# Mutations in a helical minibinder against an HPr family phosphocarrier protein

The binder covered a mostly helical face of an HPr family phosphocarrier protein, where exposed nonpolar side chains lay beside arginines and a serine-bearing loop. All structures and binding outcomes reported here were computed, and none was measured in the laboratory.

Target sequence: MGILNSKTNSNSDPEDPNSNKVVREFVVGNKLGLHARPAAMFVRIANRYNSEIWVEKDGEEINGKSIMGLMLLAAGCGSRLKVTAIGPDARDAVGDLQELISRKFDEE

Starting minibinder, 71 residues: MERIERLAERFARLVAKTGGRDRLARRYFRVLQAALEEARENGASPEDLEIVEMVEREGKAASEAFERELQ

In silico complex, binder last:
Amino acid sequence: MGILNSKTNSNSDPEDPNSNKVVREFVVGNKLGLHARPAAMFVRIANRYNSEIWVEKDGEEINGKSIMGLMLLAAGCGSRLKVTAIGPDARDAVGDLQELISRKFDEE
Amino acid sequence: MERIERLAERFARLVAKTGGRDRLARRYFRVLQAALEEARENGASPEDLEIVEMVEREGKAASEAFERELQ
């Protein structure tokens, strides 16, 4: 059994290019939060990528490619989301999702 | 727009709580399908239709999985 894969991240650059796993935290910035429209935008981007995408809020994790899962997080303005992407295109996926969230889902 | 989006959100919450196993969830799914058909006929925006169609697709998959378990 591999014993210290988490130490690989501590012994190297946290964004190690040899890692298929990327983890980022974001803050929901739009006034209405992660309702159906932002959730649809998120899913549209996530579905461009082969990586698994998981979103966690307050210890509850859901599939980032599921619009129903995203809406159930009930992530309001100011919510912290941890996004985990796992796969060969994980870095690109997180980058595009970061851009969407930084734009506040194109909402106020 | 707000009407159909809110219906989709209520359906999503019900399916999440019941896994699609509740008779109310299946009835609500039929209501959502009817609302989607009406929205198409009344010229709802493509963006609103896409949102509801995503929800319908996931709800249909959940409902079909539940019915297989009953057999």
């Amino acid at each position: 059994m591999g014993i210290l894969n988490s130490k690989t991240n501590s012994n190297s650059d946290p964004e190690d290019p040899n890692s298929n796993k990327v983890v980022r935290e974001f803050v929901v910035g739009n006034k209405l939060g992660l309702h159906a429209r932002p959730a649809a935008m998120f899913v549209r981007i996530a579905n461009r990528y082969n990586s698994e995408i998981w979103v966690e809020k307050d210890g509850e994790e859901i599939n980032g490619k599921s619009i129903m899962g995203l809406m159930l997080l009930a992530a309001g303005c100011g919510s912290r989301l941890k996004v985990t992407a796992i796969g060969p295109d994980a870095r690109d996926a997180v980058g595009d999702l970061q851009e969407l969230i930084s734009r506040k889902f194109d909402e106020e | 727009m707000e009407r159909i989006e809110r219906l989709a959100e209520r359906f999503a919450r019900l399916v999440a709580k019941t896994g699609g196993r509740d008779r109310l969830a299946r009835r609500y799914f039929r209501v959502l399908q009817a609302a989607l058909e009406e929205a198409r006929e009344n010229g709802a925006s493509p963006e609103d239709l896409e949102i509801v169609e995503m929800v319908e697709r996931e709800g249909k998959a959940a409902s079909e999985a539940f019915e297989r378990e009953l057999q």

In the starting model, the binder's first helix lay against Ala36, Met68, Met71 and Leu72 of the target. On its third helix, Glu47 and Glu50 formed salt bridges with target Arg37 and Arg44, respectively. Binder Ile51, Met54 and Val55 together covered target Ala36, Arg37, Ala40, Val43 and Ile67. Binder Glu58 hydrogen-bonded to target Ser66 and to the backbone of Ile67 and Met68.

Each mutant was made from the current lead, initially the starting design, and compared with it.

## 1. V15I+I51Y

The binder carrying V15I+I51Y matched the current lead in predicted binding and was not retained. In the first helix, Ile15 touched target Met68 as valine had. In the third, the larger Tyr51 kept target Ala36 and reached Ile67 and Met71, but gave up Arg37. Binder Glu47 also stopped packing against that arginine, while Glu58 gained contact with target Ile67. These gains and losses may have cancelled.

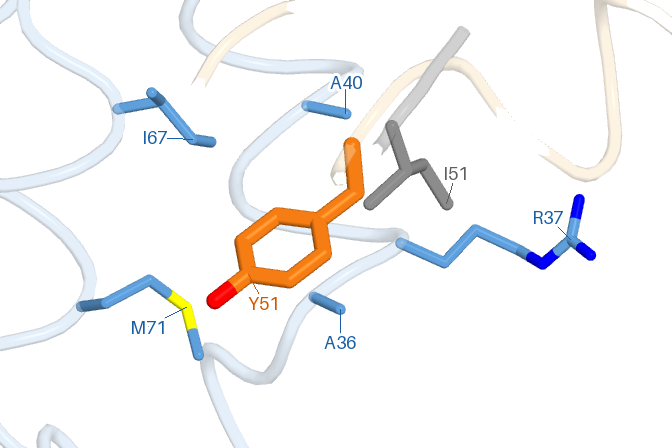
Position 51 in I51Y, with the old side chain in gray, the new one in orange, and target Ala36, Arg37, Ala40, Ile67 and Met71 in blue. These views use one predicted model apiece and draw its polar contacts as dashes; the description keeps to bonds found in a majority of the models.

## 2. V31I

Mutant V31I showed essentially no change in computed affinity, and the lead was kept. This second-helix position made no persistent contact with the target as either valine or isoleucine, consistent with an added methylene group having little effect.

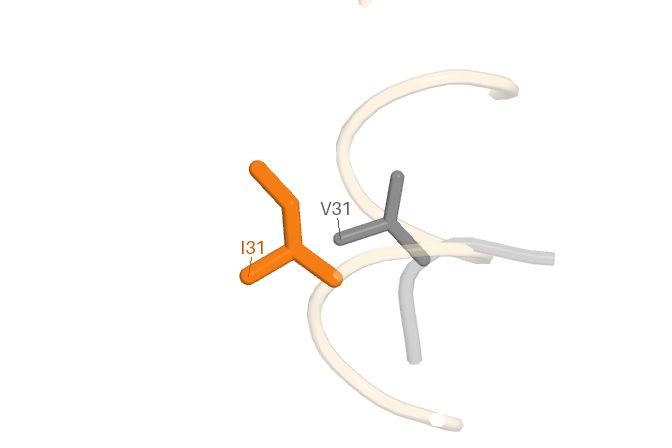
The V31I site, with no target residue near enough to draw.

## 3. Y28H

With Y28H, affinity was predicted to increase, and this mutant became the current lead. The mutation placed a smaller, more polar ring in the second helix. Neither tyrosine nor histidine touched the target consistently, so the contacts did not explain the gain.

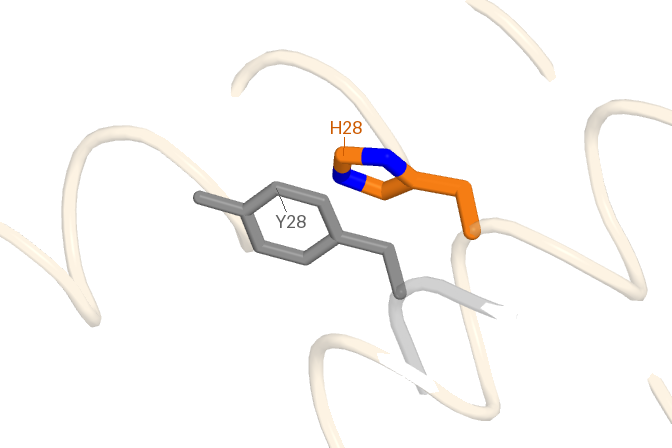
Close-up of Y28H, with no target residue in drawing range.

## 4. V31I

The sequence containing V31I, now alongside His28, was predicted to bind more loosely and was set aside. Residue 31 again lacked stable target contacts. Elsewhere, the hydrogen bond to the target's Ala36 backbone passed from binder Glu5 to Glu9, binder Ala16 met target Leu72, and binder Asp48 paired with target Arg37. The additional contacts brought no benefit, and the difference from mutant 2 suggested a dependence on the surrounding sequence.

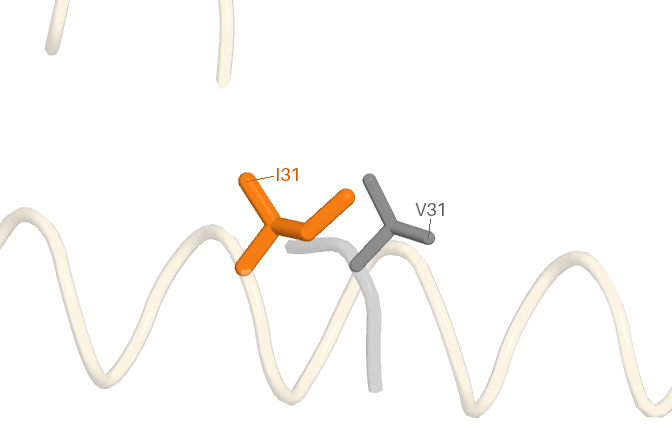
The V31I mutation, with no target residue close enough to appear.

## 5. A35V

The binder bearing A35V underperformed the current lead in predicted binding and was dropped. Neither residue at this second-helix position engaged the target consistently. Valine is less favorable in helices than alanine, but the contacts offered no explanation for the loss.

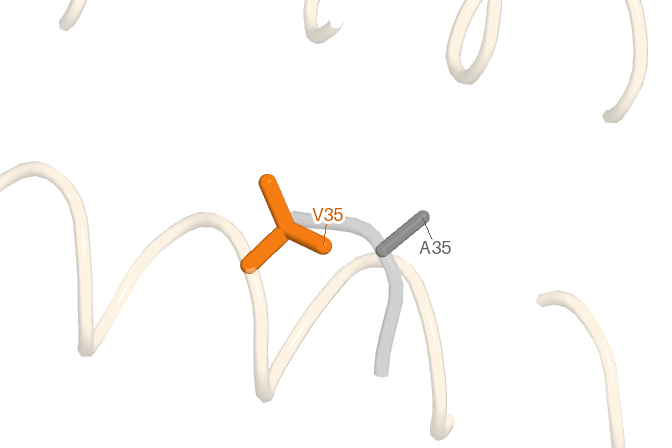
The A35V site, with no target residue near enough to draw.

## 6. A12T+E50A+E58V+G59D

The result for A12T+E50A+E58V+G59D was much poorer predicted binding, leaving the lead unchanged. No reliable binding orientation emerged. In the lead, binder Ala12 had rested on target Met68, and Gly59 had grazed it. The mutant lacked both the carboxylate that paired with target Arg44 and the one that hydrogen-bonded to target Ser66 and the adjoining backbone. Either loss could have mattered, as could crowding near Met68.

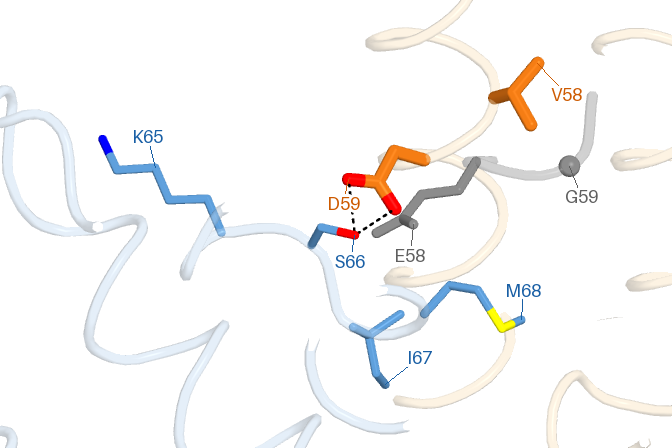
E58V and G59D beside target Lys65, Ser66, Ile67 and Met68.

## 7. D22N+A25L+V31I+S63V

The binder carrying D22N+A25L+V31I+S63V far outperformed the current lead in predicted binding and replaced it. Position 22 lay in a loop, 25 and 31 in the second helix, and 63 in the third. None held a target contact before or after mutation. The added nonpolar bulk may have improved the binder's internal packing, but no single mutation could be credited.

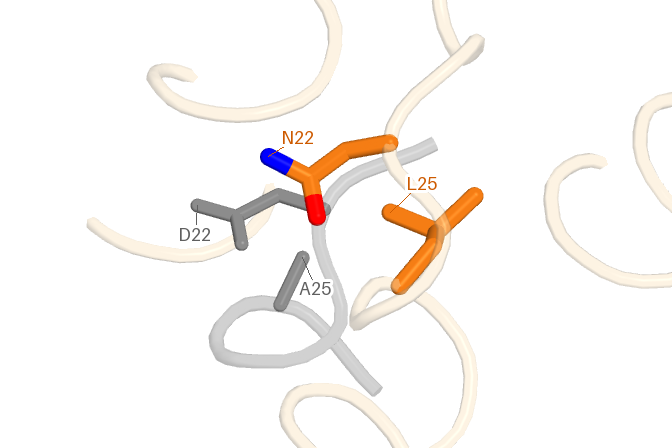
Close-up of D22N and A25L, with no target residue in drawing range.

## 8. L32V+A35V

Mutant L32V+A35V showed a large loss in computed affinity and was discarded. Both mutations introduced β-branched valines into the second helix, at positions without lasting target contacts in either design. Altered packing within the binder was a possible cause, although the contacts did not establish one.

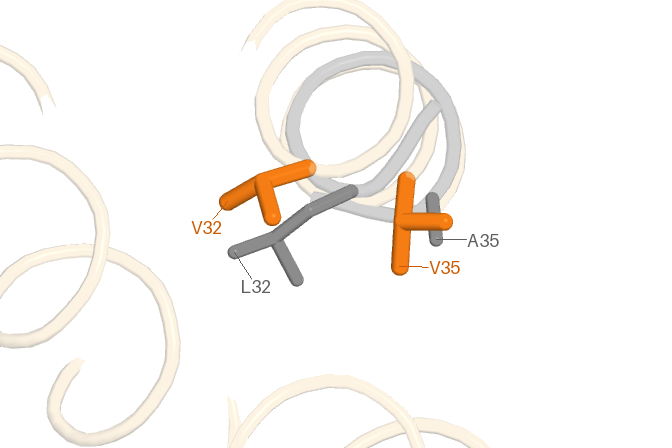
L32V and A35V, with the old binder laid onto the new pose and no target residue close enough to appear.

## 9. E5D+F11W+A12K+I51V

With E5D+F11W+A12K+I51V, affinity was predicted to fall sharply, and the lead stood. In the first helix, Asp5 kept the hydrogen bond to the target's Ala36 backbone but no longer packed against that residue. Binder Trp11 retained target Met68, whereas Lys12 touched Leu72 instead of Met68. In the third helix, the shorter Val51 kept target Ala40 but lost Ala36 and Arg37. Thinner coverage around Ala36 plausibly contributed.

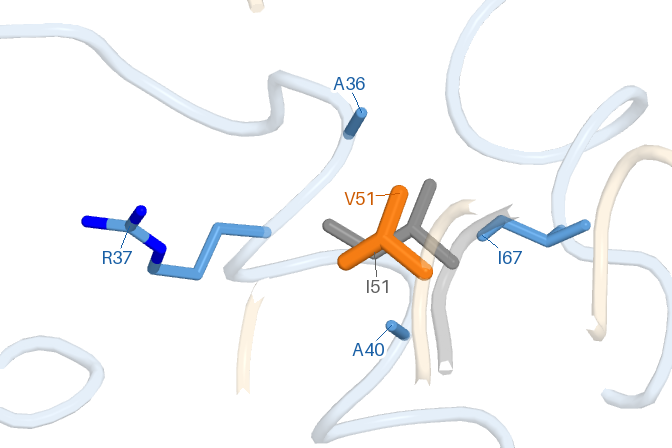
I51V with target Ala36, Arg37, Ala40 and Ile67.

## 10. G19R+L32V

The sequence containing G19R+L32V was predicted to bind more loosely and was not carried forward. Neither the loop position 19 nor the second-helix position 32 contacted the target steadily, before or after. Along the first helix, binder Val15 gained target Met68, and Ala16 replaced Arg13 against target Leu72. Losing a flexible loop glycine may have shifted that helix, but the mutations were not tested separately.

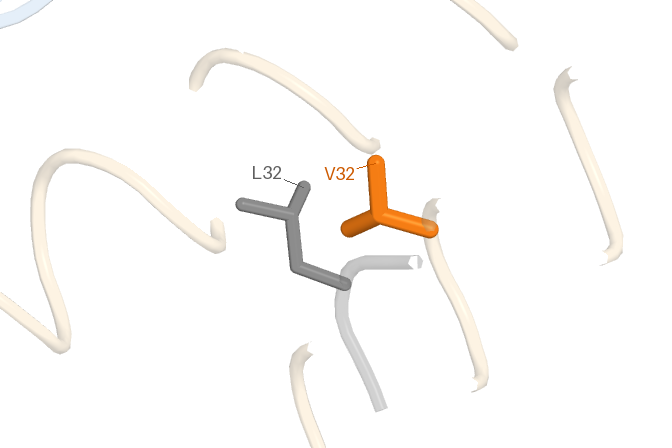
The L32V site, with no target residue near enough to draw.

## 11. E5K+A8L+A12P+E50A

The binder bearing E5K+A8L+A12P+E50A fell far below the current lead in predicted binding and was rejected. Binder Lys5 lost the glutamate's contacts with target Ala36, and Ala50 lost the salt bridge to target Arg44. Where binder Ala8 had packed against target Met68, leucine only brushed Ala36 and Met71. Binder Pro12 kept target Met68 and, along with Ala16, gained Leu72. The lost polar interactions and a proline within the first helix probably outweighed these additions.

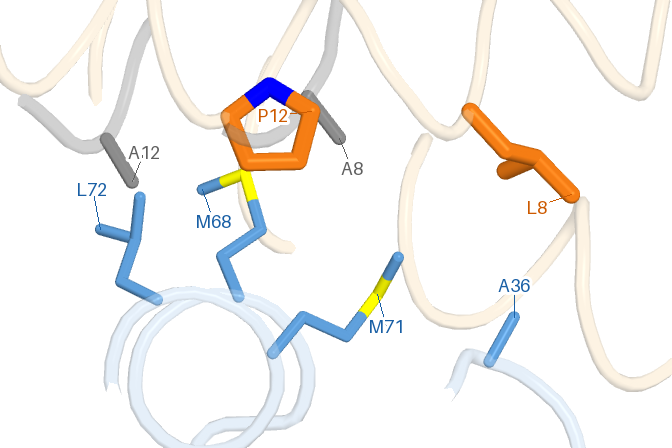
A12P and A8L with target Ala36, Met68, Met71 and Leu72.

## 12. R13Y+E58Q

The result for R13Y+E58Q was much weaker predicted binding, so the lead was retained. In the first helix, Tyr13 only skimmed target Leu72, against which arginine had packed. Binder Gln58 kept the hydrogen bond to the target's Ile67 backbone and added one to the Lys65 backbone, but lost those to Ser66 and the Met68 backbone. An amide exchanges one accepting oxygen for a donor group, which could explain this rearrangement, though Tyr13 may have shared in the loss.

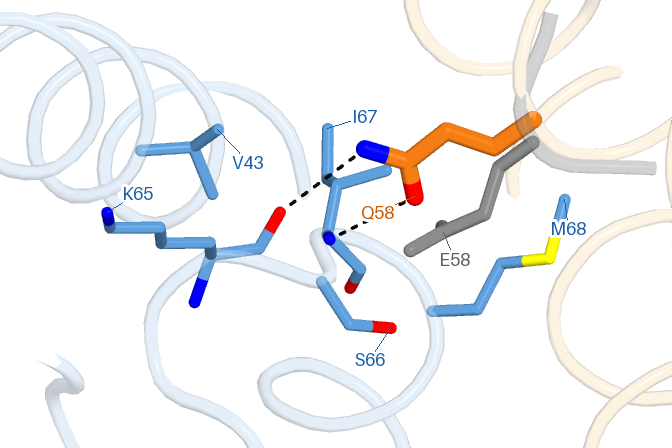
E58Q with target Val43, Lys65, Ser66, Ile67 and Met68.

## 13. E9A+A12Q+V55P+G59A

The binder carrying E9A+A12Q+V55P+G59A greatly underperformed the current lead in predicted binding and was dropped. Its placement on the target was uncertain. Previously, binder Glu9 had touched target Met71, Ala12 had touched Met68, and Val55 had covered Ile67 and Met68, with Gly59 at the edge of Met68. Proline may have distorted the third helix one turn before binder Glu58, while the larger residues at 12 and 59 may have crowded the target's methionine.

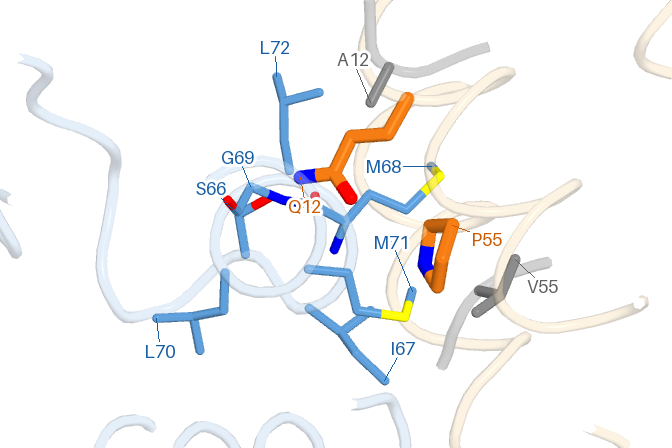
A12Q and V55P, laid onto the earlier design's pose, near target Ile67, Met68, Met71 and Leu72.

## 14. R13V+E47D+I51K+E58Q

Mutant R13V+E47D+I51K+E58Q showed a steep loss in computed affinity and was set aside. No dependable complex was obtained. The mutations shortened the binder side chains that had met target Leu72 and Arg37, and again neutralized Glu58. They also put lysine where binder Ile51 had covered target Ala36, Arg37 and Ala40. A positive charge probably suited that nonpolar, arginine-flanked site poorly, but its effect was not isolated.

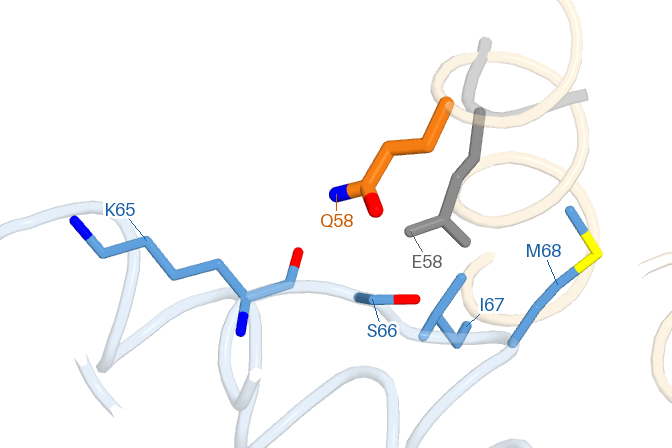
E58Q, laid onto the earlier design's pose, beside target Lys65, Ser66, Ile67 and Met68.

## 15. A35V

With A35V, affinity was predicted to stay about the same, and the lead did not change. Binder position 35 again made no persistent target contact. The same mutation had been unfavorable in mutant 5, so any cost apparently depended on the rest of the binder.

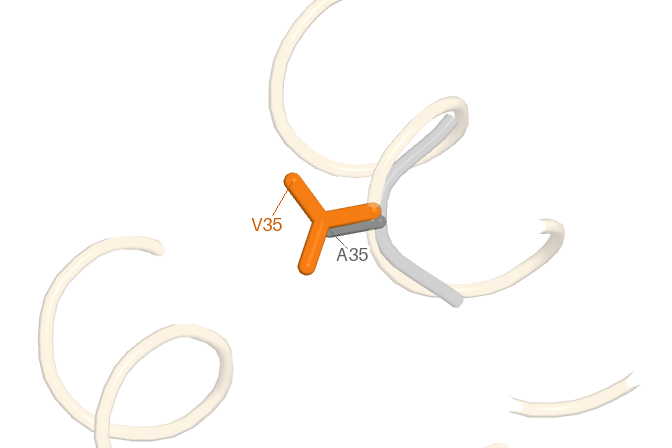
Close-up of A35V, with no target residue in drawing range.

## 16. E58G

The sequence containing E58G was predicted to bind far more loosely and was discarded. Glycine lost the hydrogen bonds to target Ser66 and the backbone of Ile67 and Met68, leaving only a marginal contact with Met68. Farther away, binder Glu5 lost its hydrogen bond to target Ala36, and binder Arg13 and Glu47 stopped packing against target Leu72 and Arg37, respectively. This single mutation suggested that Glu58 helped position the whole binder.

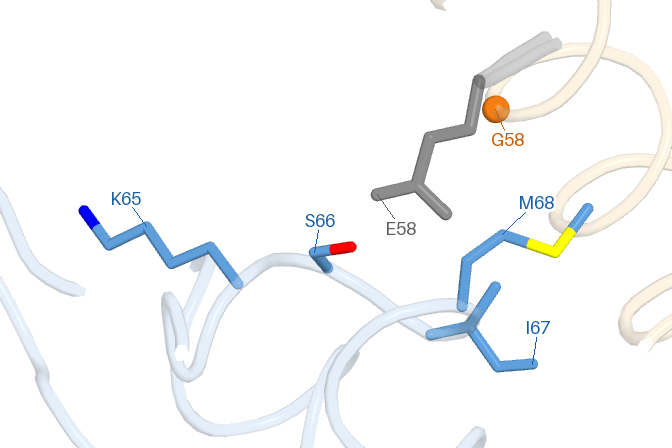
E58G beside target Lys65, Ser66, Ile67 and Met68.

## 17. E58R

The binder bearing E58R performed far worse than the current lead in predicted binding and was not kept. It could not be placed on the target with confidence. Binder Glu58 had sat at the start of a target helix, where exposed backbone NH groups typically favor a negatively charged hydrogen-bond acceptor. Arginine, a bulky positive donor, offered the opposite chemistry, which probably explained the loss.

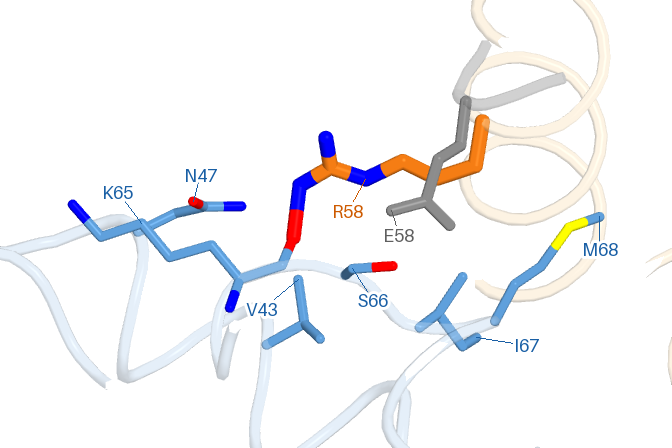
E58R with target Val43, Asn47, Lys65, Ser66, Ile67 and Met68.

## 18. F29A+L32V

The result for F29A+L32V was much stronger predicted binding, and this mutant became the current lead. Both second-helix side chains became smaller. Position 29 still had no stable target contact, and Val32 only grazed target Met68, but the binder shifted on the target. Binder Arg27 gained a salt bridge with target Glu60, packed against Leu72 and hydrogen-bonded to its backbone. Binder Glu5 left target Ala36, and Phe11 left Met68.

Reduced bulk may have let the helices repack and brought the second helix onto the target. L32V had also appeared in the unfavorable mutants 8 and 10, but F29A was never tested alone, so the gain was assigned to the pair.

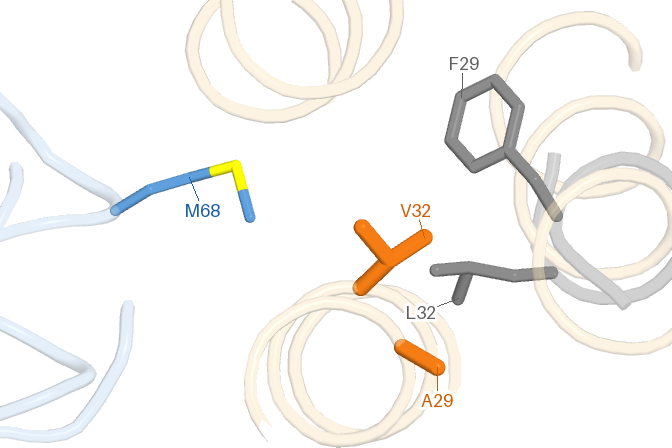
L32V and F29A near target Met68, with the old binder laid onto the new pose.

## 19. A35L+E47D+I51M+E58W

The binder carrying A35L+E47D+I51M+E58W fell far short of the current lead in predicted binding and was rejected. No reliable binding mode was found. Binder Ala35 had lightly touched target Ala36, Glu47 had paired with Arg37, and Ile51 had covered Ala36, Arg37 and Ala40. Tryptophan could not reproduce the hydrogen bonds of binder Glu58 around target Ser66. Given mutants 16 and 17, this was a likely cause, although the other mutations may have contributed.

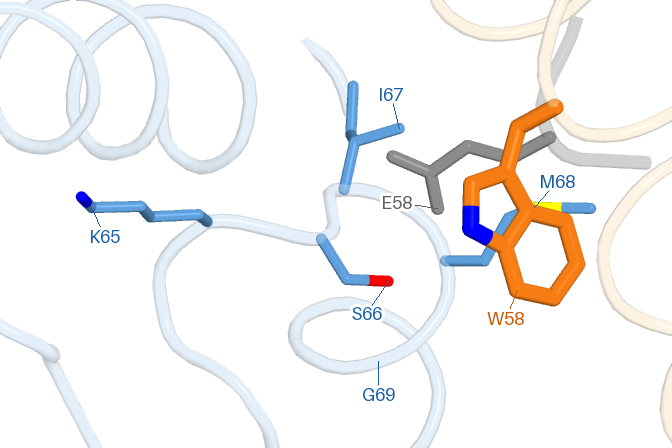
E58W with target Lys65, Ser66, Ile67, Met68 and Gly69.

## Final design and interface preferences

The best design was mutant 18, which carried D22N+A25L+Y28H+F29A+V31I+L32V+S63V relative to the start. Its predicted binding was far stronger, and its interface was modelled with confidence.

Final sequence: MERIERLAERFARLVAKTGGRNRLLRRHARIVQAALEEARENGASPEDLEIVEMVEREGKAAVEAFERELQ

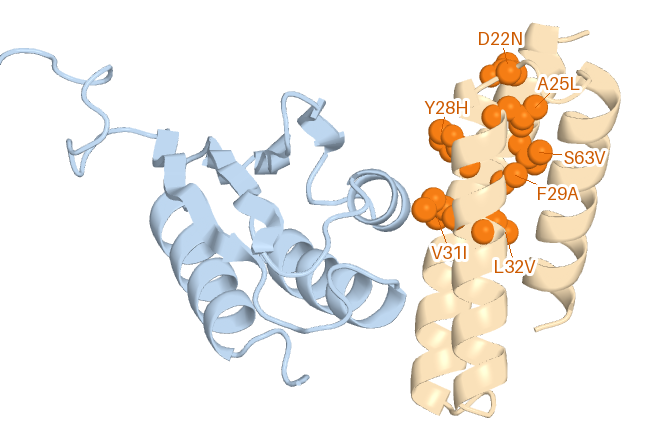
The final complex, with the target in pale blue, the binder in pale orange, and side chains that differ from the start as orange spheres.

The binder's second and third helices carried this interface. Every retained mutation arose at a position that then had no steady target contact, although binder His28 and Ile31 ultimately packed against the target.

Most clearly, the predictions favored glutamate at binder position 58, accepting hydrogen bonds from target Ser66 and the backbone of Ile67 and Met68. They also favored nonpolar coverage: binder Ile51, Met54 and Val55 over target Ala36, Ala40, Val43 and Ile67, and binder Ile31 with the His28 ring over the patch formed by Met68, Met71 and Leu72.

Around these contacts, the favored design placed binder Glu47 and Glu50 opposite target Arg37 and Arg44, and binder Arg27 opposite target Glu60. Binder Glu38 hydrogen-bonded to target His35 and the backbone of Ala36 and Arg37. None of these positions was tested by a single mutation. Small side chains at binder positions 29 and 32 were favored as a pair.

The predictions argued most strongly against replacing binder Glu58. On weaker evidence from combined mutations, they also disfavored prolines in the binder's helices, valine or lysine at its position 51, and removal of the acid facing target Arg44.